# Case Study: A Minibinder for a PIN-Domain Protein

The target is a nucleic-acid-binding protein containing a PIN domain, from Oscillatoriales.

Target sequence: MKRVLFDSDVVLDVLLERQPFFAASALALDAVGQGKVEGYIAGHSITNIFYLLRRHLGKEKSQEVLMNLMSKMVTAGVTDAVIRSAFSSGFKDFEDGVTYAAAAGVGVDYIVTRNIKDFRLGSIPAMLPEVFSNIILVSEGE

Starting binder, 65 residues: MTEAEKRQFERELREQVKTMTIDEIHQELAKYIDEAFVMGDKVAEDQTPVMLKVYLDTKAARARQ

The predicted pose of the binder on its target:
């Protein structure tokens, strides 16, 4: 079974129903719900998601939504080693460097993100949600 | 949902999608996924695999036209 890290932008597209990305990001995330892949979220992304959800939904609803998400997803650890790796990674955006290092620490096969260029320095393939869905869900239907 | 309920739901979906574009069907599927993933709705969790099947089948059939 493939291990896939979902970047926070893709997760937020679904949680906040952000158009025009909602449908593509939802279908990509459904690969986890269908049991096609093992889905991961980086630990620092979870805290960022909660912060943003709280502003839109309030504390109690945000906790409920995030707990539902976490019942289906695995947290990719953001350890001291991950943070140190991010500092030496050469990624333009430090947060993306941390996301990549967490993905590498788990040994994921793919990263699903809307910002594939931000991950081009790493060896783990980064894919747009629609490209990922085509490979995992749509292509299997043929 | 029972298997009979799922089959009836599928029949209803297949009739409904005849009047919808692929983009519209995709948006409807996304709503089922949202209800299942975000809201934790147990009925939506059962409905999503059925809607996904209908979406993929419809997309494949129209691509052959």
């Amino acid at each position: 079974m493939k291990r896939v890290l979902f970047d926070s932008d893709v997760v937020l597209d679904v949680l906040l129903e952000r158009q025009p990305f909602f449908a593509a990001s939802a279908l990509a995330l459904d690969a986890v719900g269908q049991g096609k892949v093992e889905g991961y979220i980086a630990g620092h992304s979870i805290t960022n998601i909660f912060y943003l959800l709280r502003r839109h939904l309030g504390k109690e609803k945000s906790q409920e939504v995030l707990m539902n998400l976490m019942s289906k997803m695995v947290t990719a650890g953001v350890t001291d080693a991950v943070i140190r790796s991010a500092f030496s990674s050469g990624f333009k955006d430090f947060e993306d460097g941390v996301t990549y290092a967490a993905a590498a620490g788990v040994g994921v096969d793919y990263i699903v993100t809307r910002n594939i260029k931000d991950f081009r320095l790493g060896s783990i393939p980064a894919m747009l949600p629609e490209v990922f869905s085509n490979i995992i869900l749509v292509s299997e239907g043929e | 949902m029972t298997e009979a309920e799922k089959r009836q739901f599928e029949r209803e979906l297949r009739e409904q999608v005849k009047t919808m574009t692929i983009d519209e069907i995709h948006q409807e599927l996304a709503k089922y996924i949202d209800e299942a993933f975000v809201m934790g709705d147990k009925v939506a969790e059962d409905q999503t695999p059925v809607m996904l099947k209908v979406y993929l089948d419809t997309k494949a059939a129209r691509a052959r036209q």

Every structure and every binding effect described here was computed; none was measured.

## 1. K59→A

The first substitution was K59→A, in helix 3 of the binder. In the starting design, which served as the first template, K59 made only a slight contact with the target's N134.

Predicted affinity was far lower, and the model no longer placed the binder confidently on the target. The template stayed unchanged. Alanine removes both the charge and the length of lysine, but so slight a contact does not explain so large a loss.

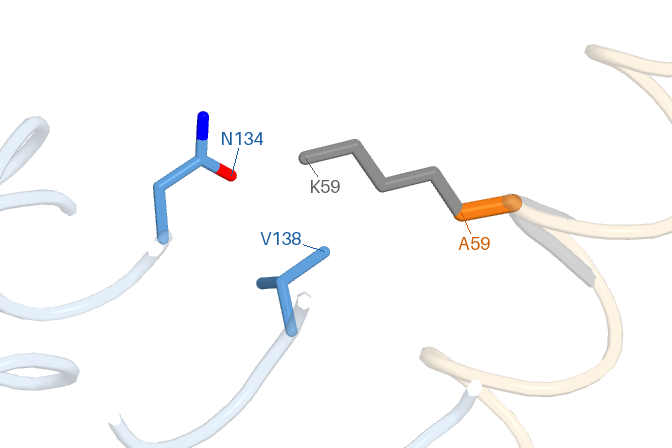
K59→A on the binder, laid onto the template's pose, with the old side chain gray, the new one orange and the target's N134 and V138 blue. In every panel, a dashed line is a polar contact in that particular model; the description keeps to bonds found in a majority of the models.

## 2. K59→H

The same lysine was replaced by histidine, K59→H. The template still had K59 grazing the target's N134 from helix 3.

The result was again a far lower predicted affinity, with no reliable placement of the binder, so K59 was retained. Histidine is polar but shorter than lysine and usually uncharged at neutral pH. The loss of a full positive charge may matter, though the contact with N134 alone does not show why.

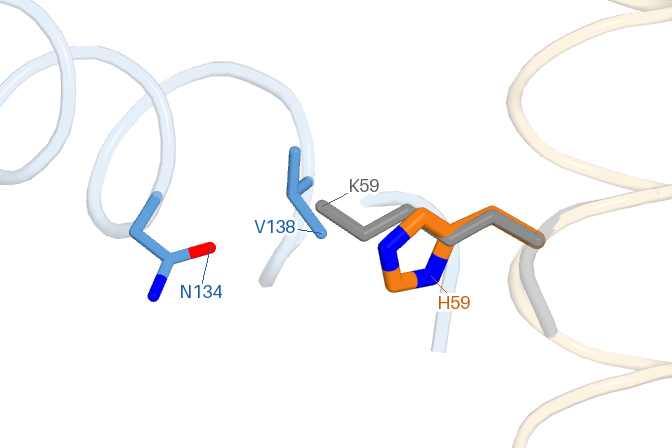
K59→H laid onto the template's pose, with the target's N134 and V138.

## 3. L52→I

L52, also in helix 3, rested against the target's Q34. The substitution L52→I kept the side chain apolar and the same size, changing only where it branches.

Predicted affinity fell far below that of the template, which was kept, and the modelled complex lost its definite pose. Since neither size nor polarity changed, the likeliest cause is the altered shape of the side chain, but the single contact with Q34 does not settle the matter.

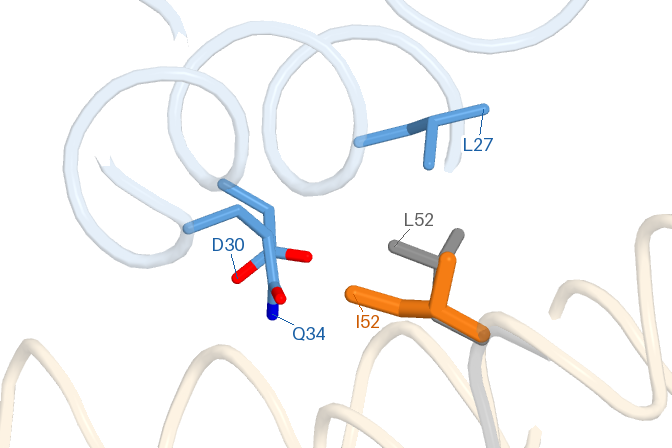
L52→I laid onto the template's pose, with the target's L27, D30 and Q34.

## 4. F37→H, T48→F and K59→V

Three substitutions were made together. F37, in helix 2, was surrounded by the target's L29, V32, G33, L69, K72 and M73. T48, in helix 3, lightly touched the target's D30 and Q34, and K59 lightly touched N134. They became histidine, phenylalanine and valine.

The triple variant had a far lower predicted affinity and no trustworthy pose; none of the three changes was carried forward. Histidine is more polar than phenylalanine and probably suits a largely apolar pocket less well. The trial cannot divide the loss among the three positions.

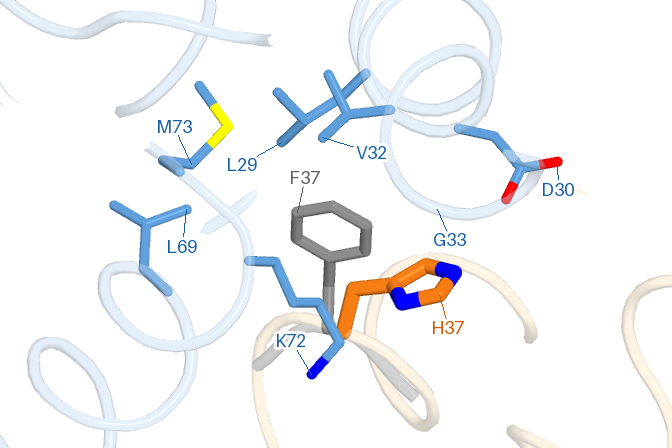
F37→H laid onto the template's pose, with the target's L29, D30, V32, G33, L69, K72 and M73.

## 5. A30→W

A30 lay in helix 2 against the target's F22 and A23. The substitution A30→W exchanged one of the smallest side chains for the largest.

The computed interface did not hold: predicted affinity was far lower, the binder had no well-defined position, and A30 remained in the template. Tryptophan is apolar and aromatic, so polarity is an unlikely culprit. Its bulk probably could not be accommodated where alanine had sat close to F22 and A23.

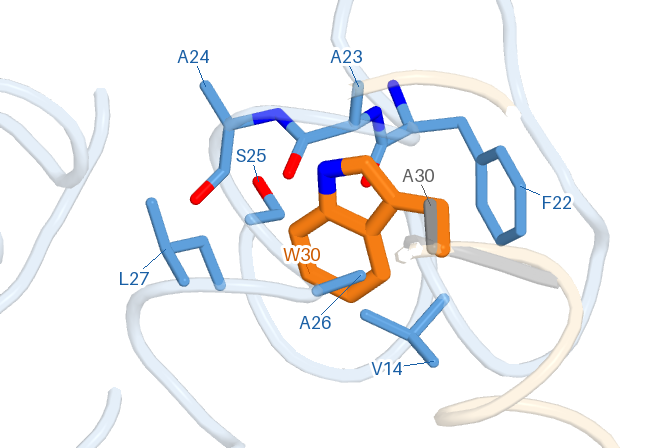
A30→W laid onto the template's pose, with the target's V14, F22, A23, A24, S25, A26 and L27.

## 6. F37→D

Here F37 was changed alone, to aspartate. In the template its ring still contacted the target's L29, V32, G33, L69, K72 and M73 from helix 2.

With F37→D, predicted affinity was far lower and the pose was lost, so the template went on with phenylalanine. Aspartate is small and negatively charged. K72 might have offered it a partner, but most of the surroundings are apolar, and burying a charge among them is probably costly.

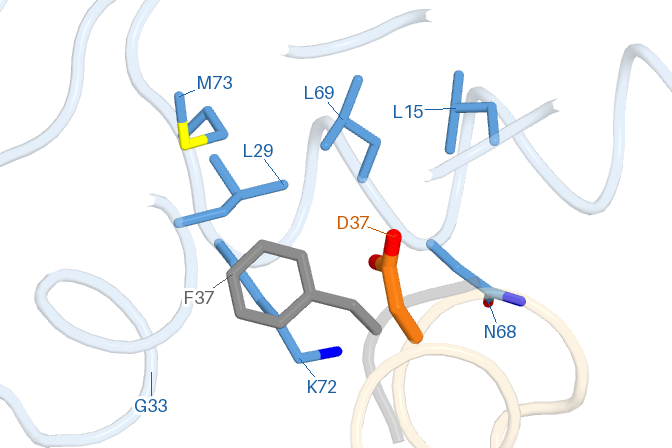
F37→D laid onto the template's pose, with the target's L15, L29, G33, N68, L69, K72 and M73.

## 7. M39→T

M39, near the end of helix 2, lay along the target's K61. The substitution M39→T put a shorter, more polar side chain there.

Predicted affinity dropped by a large margin, the binder was no longer confidently docked, and M39 stayed. Threonine has less length and less apolar surface to set against the long chain of K61, and it brings no charge to pair with that lysine's amine. This is a plausible reason, though one contact seems modest beside the size of the effect.

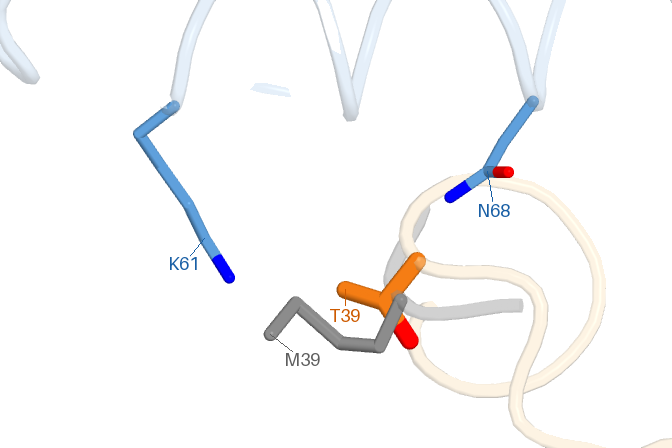
M39→T laid onto the template's pose, with the target's K61 and N68.

## 8. F37→Y

F37→Y was the mildest change yet at this position: the aromatic ring was kept and a hydroxyl group added. The template's F37 touched the target's L29, V32, G33, L69, K72 and M73.

Even so, the variant had a far lower predicted affinity and no dependable pose, and it was set aside. The ring itself was preserved, so the added hydroxyl is the natural suspect: it is polar, needs space, and may have found no suitable partner in this mostly apolar pocket.

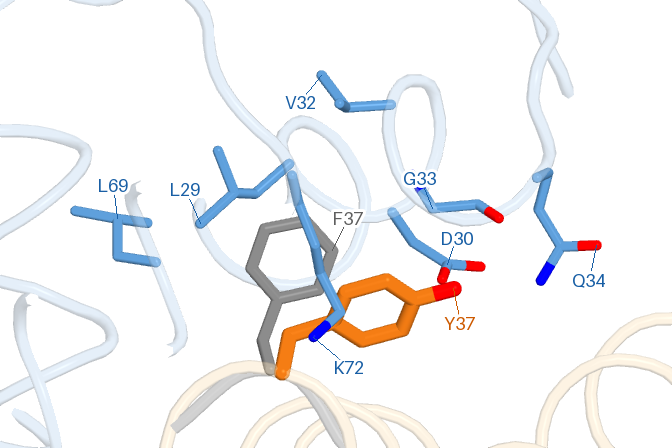
F37→Y laid onto the template's pose, with the target's L29, D30, V32, G33, Q34, L69 and K72.

## 9. F37→D, L52→F and K59→D

Another triple substitution combined F37→D in helix 2 with L52→F and K59→D in helix 3. In the template, F37 filled the pocket around the target's L29, V32, G33, L69, K72 and M73, L52 leaned on Q34, and K59 brushed N134.

Predicted affinity was far lower, again without a confident pose, and the template was unchanged. F37→D alone had already been enough to produce such a loss. Whether the larger ring at 52 or the reversed charge at 59 added to it cannot be told.

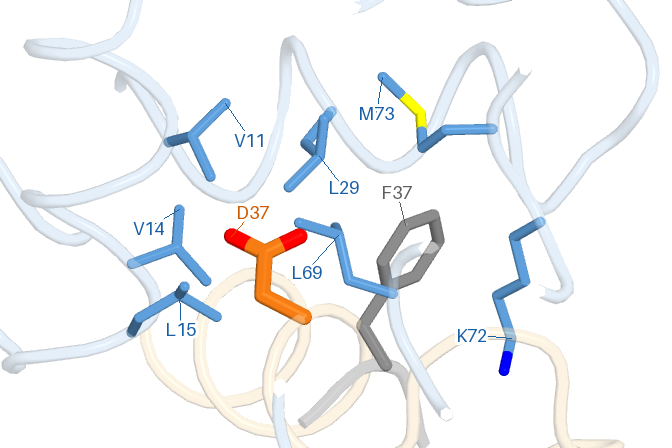
F37→D laid onto the template's pose, with the target's V11, V14, L15, L29, L69, K72 and M73.

## 10. K31→D

K31, in helix 2, made a slight contact with the target's F22. The substitution K31→D reversed its charge.

Predicted affinity was lower, though this time the binder kept its place on the target. The template was retained. D31 still only grazed F22, but the neighboring Q27 lost its hydrogen bond to the target's Q19. That lost bond may account for part of the decline; the contact at position 31 itself hardly changed.

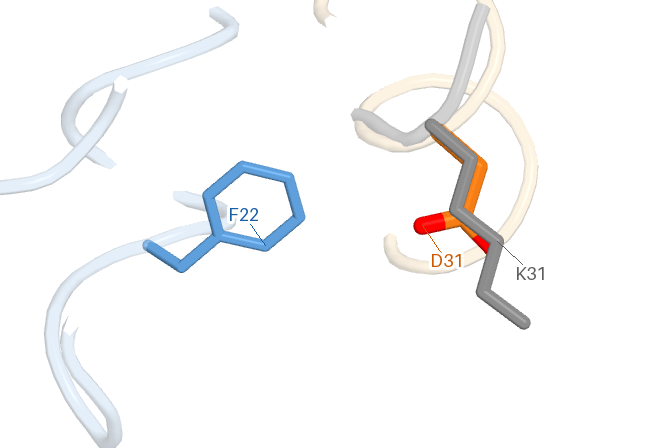
K31→D on the binder, with the target's F22.

## 11. A36→I

A36 faced the target from helix 2 but barely reached K72. The substitution A36→I gave it a larger, apolar side chain.

Predicted affinity was higher, and A36→I was carried into the template. I36 now lay against K72, probably covering the apolar part of that lysine's chain. The backbones of I36 and F37 both hydrogen-bonded to the target's N68, while V38 gave up its own backbone bond there. The gain had a price: F37 lost its contact with V32, and V38 its contact with V65.

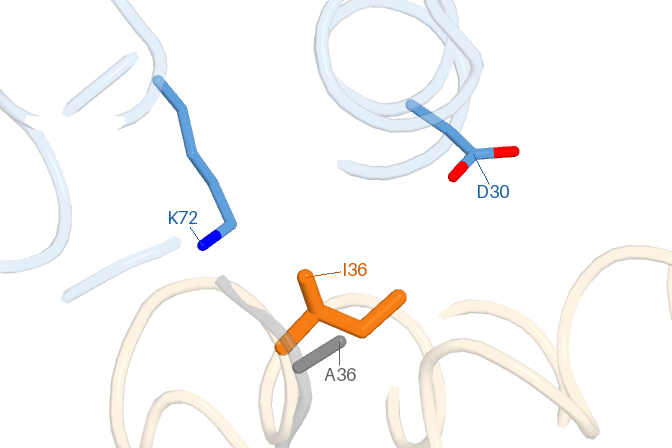
A36→I on the binder, with the target's D30 and K72.

## 12. L29→I

The binder's own L29, in helix 2, made a slight contact with the target's L27. The substitution L29→I changed its branching but not its size or apolar character.

Predicted affinity was far lower and the pose dissolved, so the template kept leucine. As the residue hardly touched the target, the contacts do not explain the result. An effect on the binder's own packing is possible, but the model does not demonstrate one.

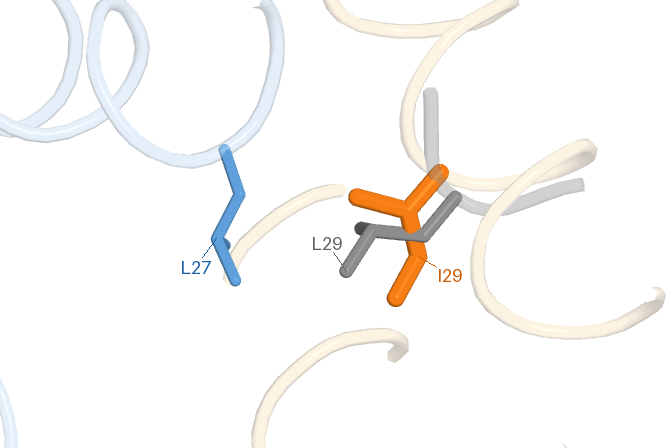
The binder's L29→I laid onto the template's pose, with the target's L27.

## 13. V38→A

In the current template, V38 of helix 2 packed against the target's L15. The substitution V38→A trimmed it to a single methyl group.

This variant, too, had a far lower predicted affinity and no settled pose; V38 was kept. Alanine is apolar, so the character of the site was preserved, but it offers less surface to L15. The smaller contact probably contributed to the loss.

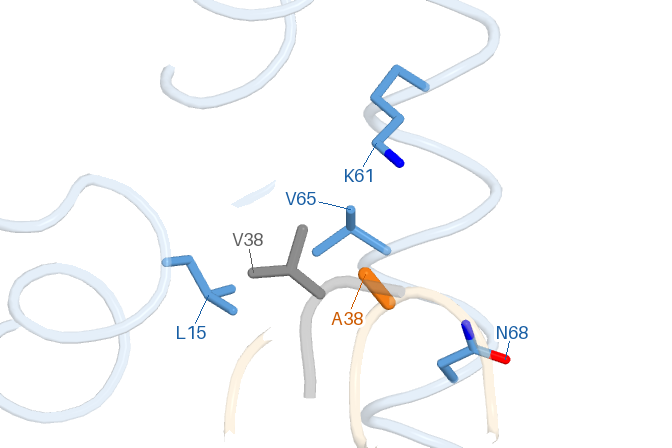
V38→A on the binder, with the target's L15, K61, V65 and N68.

## 14. D34→F

D34, in helix 2, sat against the target's E17 and F22, its negative charge close to that of E17. The substitution D34→F replaced the charge with an aromatic ring.

Predicted affinity was far higher, and D34→F joined A36→I in the template. F34 touched the same two residues, E17 and F22, so the gain lay in the kind of contact, not in new neighbors. Two like charges no longer faced each other, and an apolar ring probably suits F22 better than a carboxylate does.

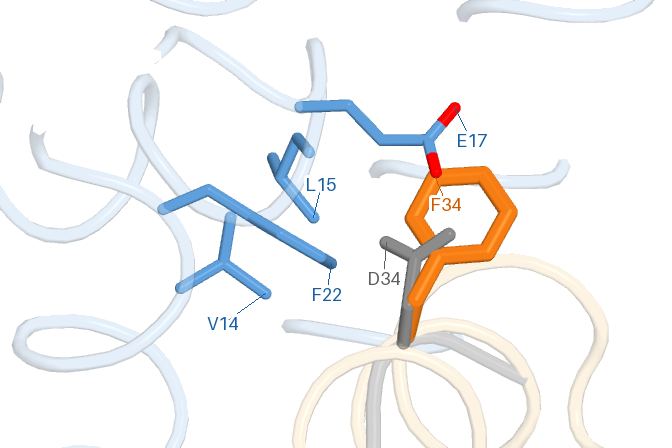
D34→F on the binder, with the target's V14, L15, E17 and F22.

## 15. F37→M

The pocket residue was tested once more, now with a flexible apolar side chain: F37→M. In this template F37 contacted the target's L29, G33, L69 and K72, and its backbone hydrogen-bonded to N68.

Predicted affinity was lower, but the pose survived. The template kept F37. M37 held on to L29, K72 and the backbone bond to N68, but no longer touched G33 or L69, and I36 lost its contact with K72. Methionine is apolar enough for the pocket, yet here it probably filled it less completely.

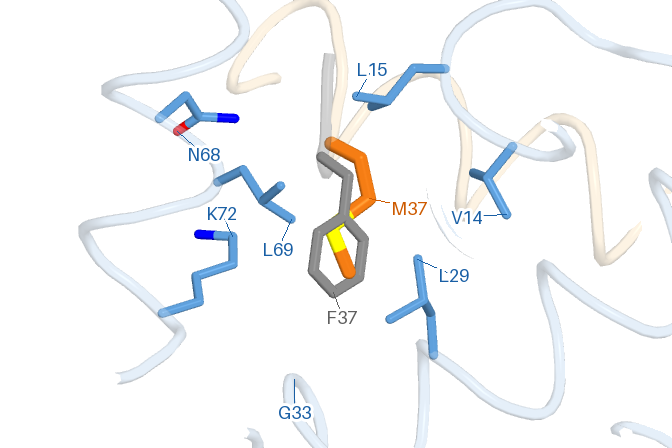
F37→M on the binder, with the target's V14, L15, L29, G33, N68, L69 and K72.

## 16. I36→A, F37→M and M39→E

Three neighbors in helix 2 were changed at once. I36, which packed on the target's K72 and bonded to N68 through its backbone, returned to alanine. F37, in contact with L29, G33, L69 and K72 and also backbone-bonded to N68, became methionine. M39, lightly touching K61 and N68, became glutamate.

Predicted affinity was higher, and all three substitutions entered the template. A36 had no steady contact, while M37 packed on L29, G33 and K72. E39 formed a salt bridge with K61, despite lying near the like-charged E64. V38 regained V65 and its backbone bond to N68. Opposite charges at 39 and 61 are a likely benefit, but the trial does not isolate it. F37→M alone had lowered predicted affinity in the previous template, so its effect seems to depend on its neighbors.

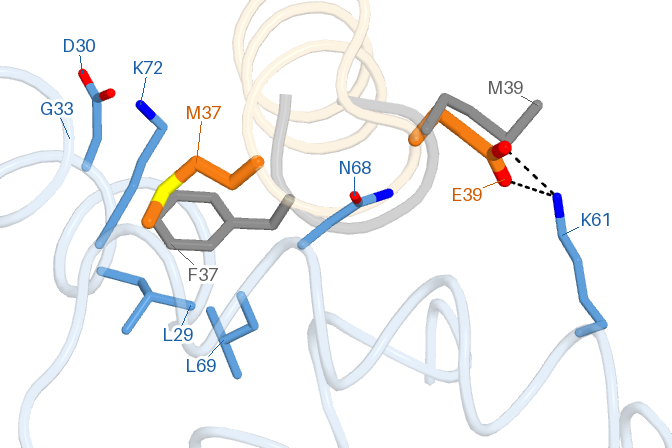
F37→M and M39→E on the binder, with the target's L29, D30, G33, K61, N68, L69 and K72.

## 17. H26→W, G40→Y and L56→H

These substitutions were spread across the binder. H26, in helix 2, packed on the target's A23 and hydrogen-bonded through its side chain to that residue's backbone. G40, in a loop, slightly touched N68. L56, in helix 3, packed on L137.

Together they gave a far lower predicted affinity and no convincing pose, and the template was left as it was. Tryptophan could not be relied on to replace histidine's bond, and histidine is a more polar partner for L137 than leucine. Either change may have hurt, as may the bulk added at G40; the trial does not separate them.

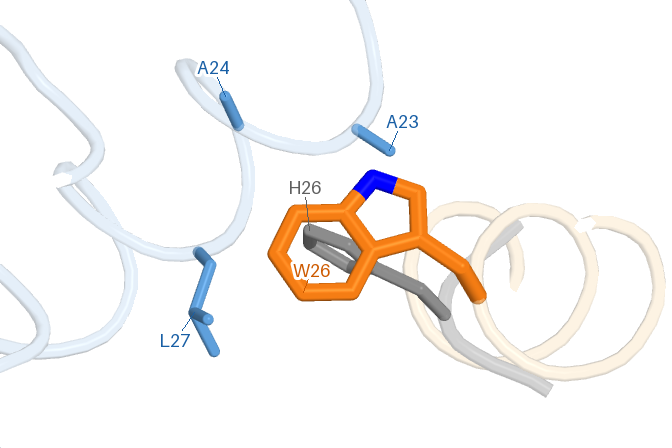
H26→W laid onto the template's pose, with the target's A23, A24 and L27.

## What this target wants from a binder

The best design was the one from trial 16, which differs from the start by D34→F, F37→M and M39→E. Its predicted affinity is far higher than the starting design's.

Final binder: MTEAEKRQFERELREQVKTMTIDEIHQELAKYIFEAMVEGDKVAEDQTPVMLKVYLDTKAARARQ

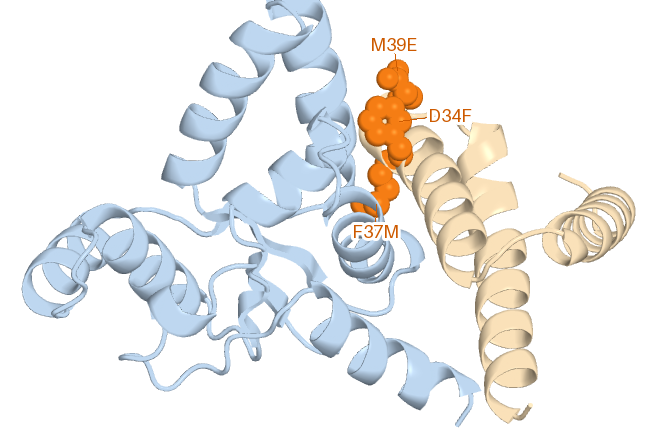
The whole final complex, with the target pale blue, the binder pale orange and the side chains that differ from the start shown as orange spheres.

The predictions favor a helix 2 that is mostly apolar, with polar groups only where they find partners. At position 34, an aromatic ring beside the target's F22 and E17 is preferred to a negative charge, the clearest single gain. Position 37 needs an apolar side chain against L29, G33 and K72: aspartate and tyrosine each failed alone, and histidine failed in company. Phenylalanine and methionine both kept the pose, and the choice between them appears to depend on the residues around them.

Position 30 should stay small beside F22 and A23, and 38 should keep valine's bulk against L15 and V65. At 39, the predictions favor glutamate facing K61 over threonine, although glutamate was tested only alongside other changes. Position 36 is less certain: isoleucine helped in the starting context, yet the best design has alanine.

Hydrogen bonds from H26 to the backbone of A23 and from Q27 to Q19, and the salt bridge from E45 to K72, are worth keeping, though none was tested by itself. In helix 3, leucine is the safer choice at 52, near Q34, and probably at 56, near L137. Lysine at 59 and leucine at the binder's position 29 also merit caution: every replacement tried was predicted to be much worse, for reasons their slight contacts do not reveal.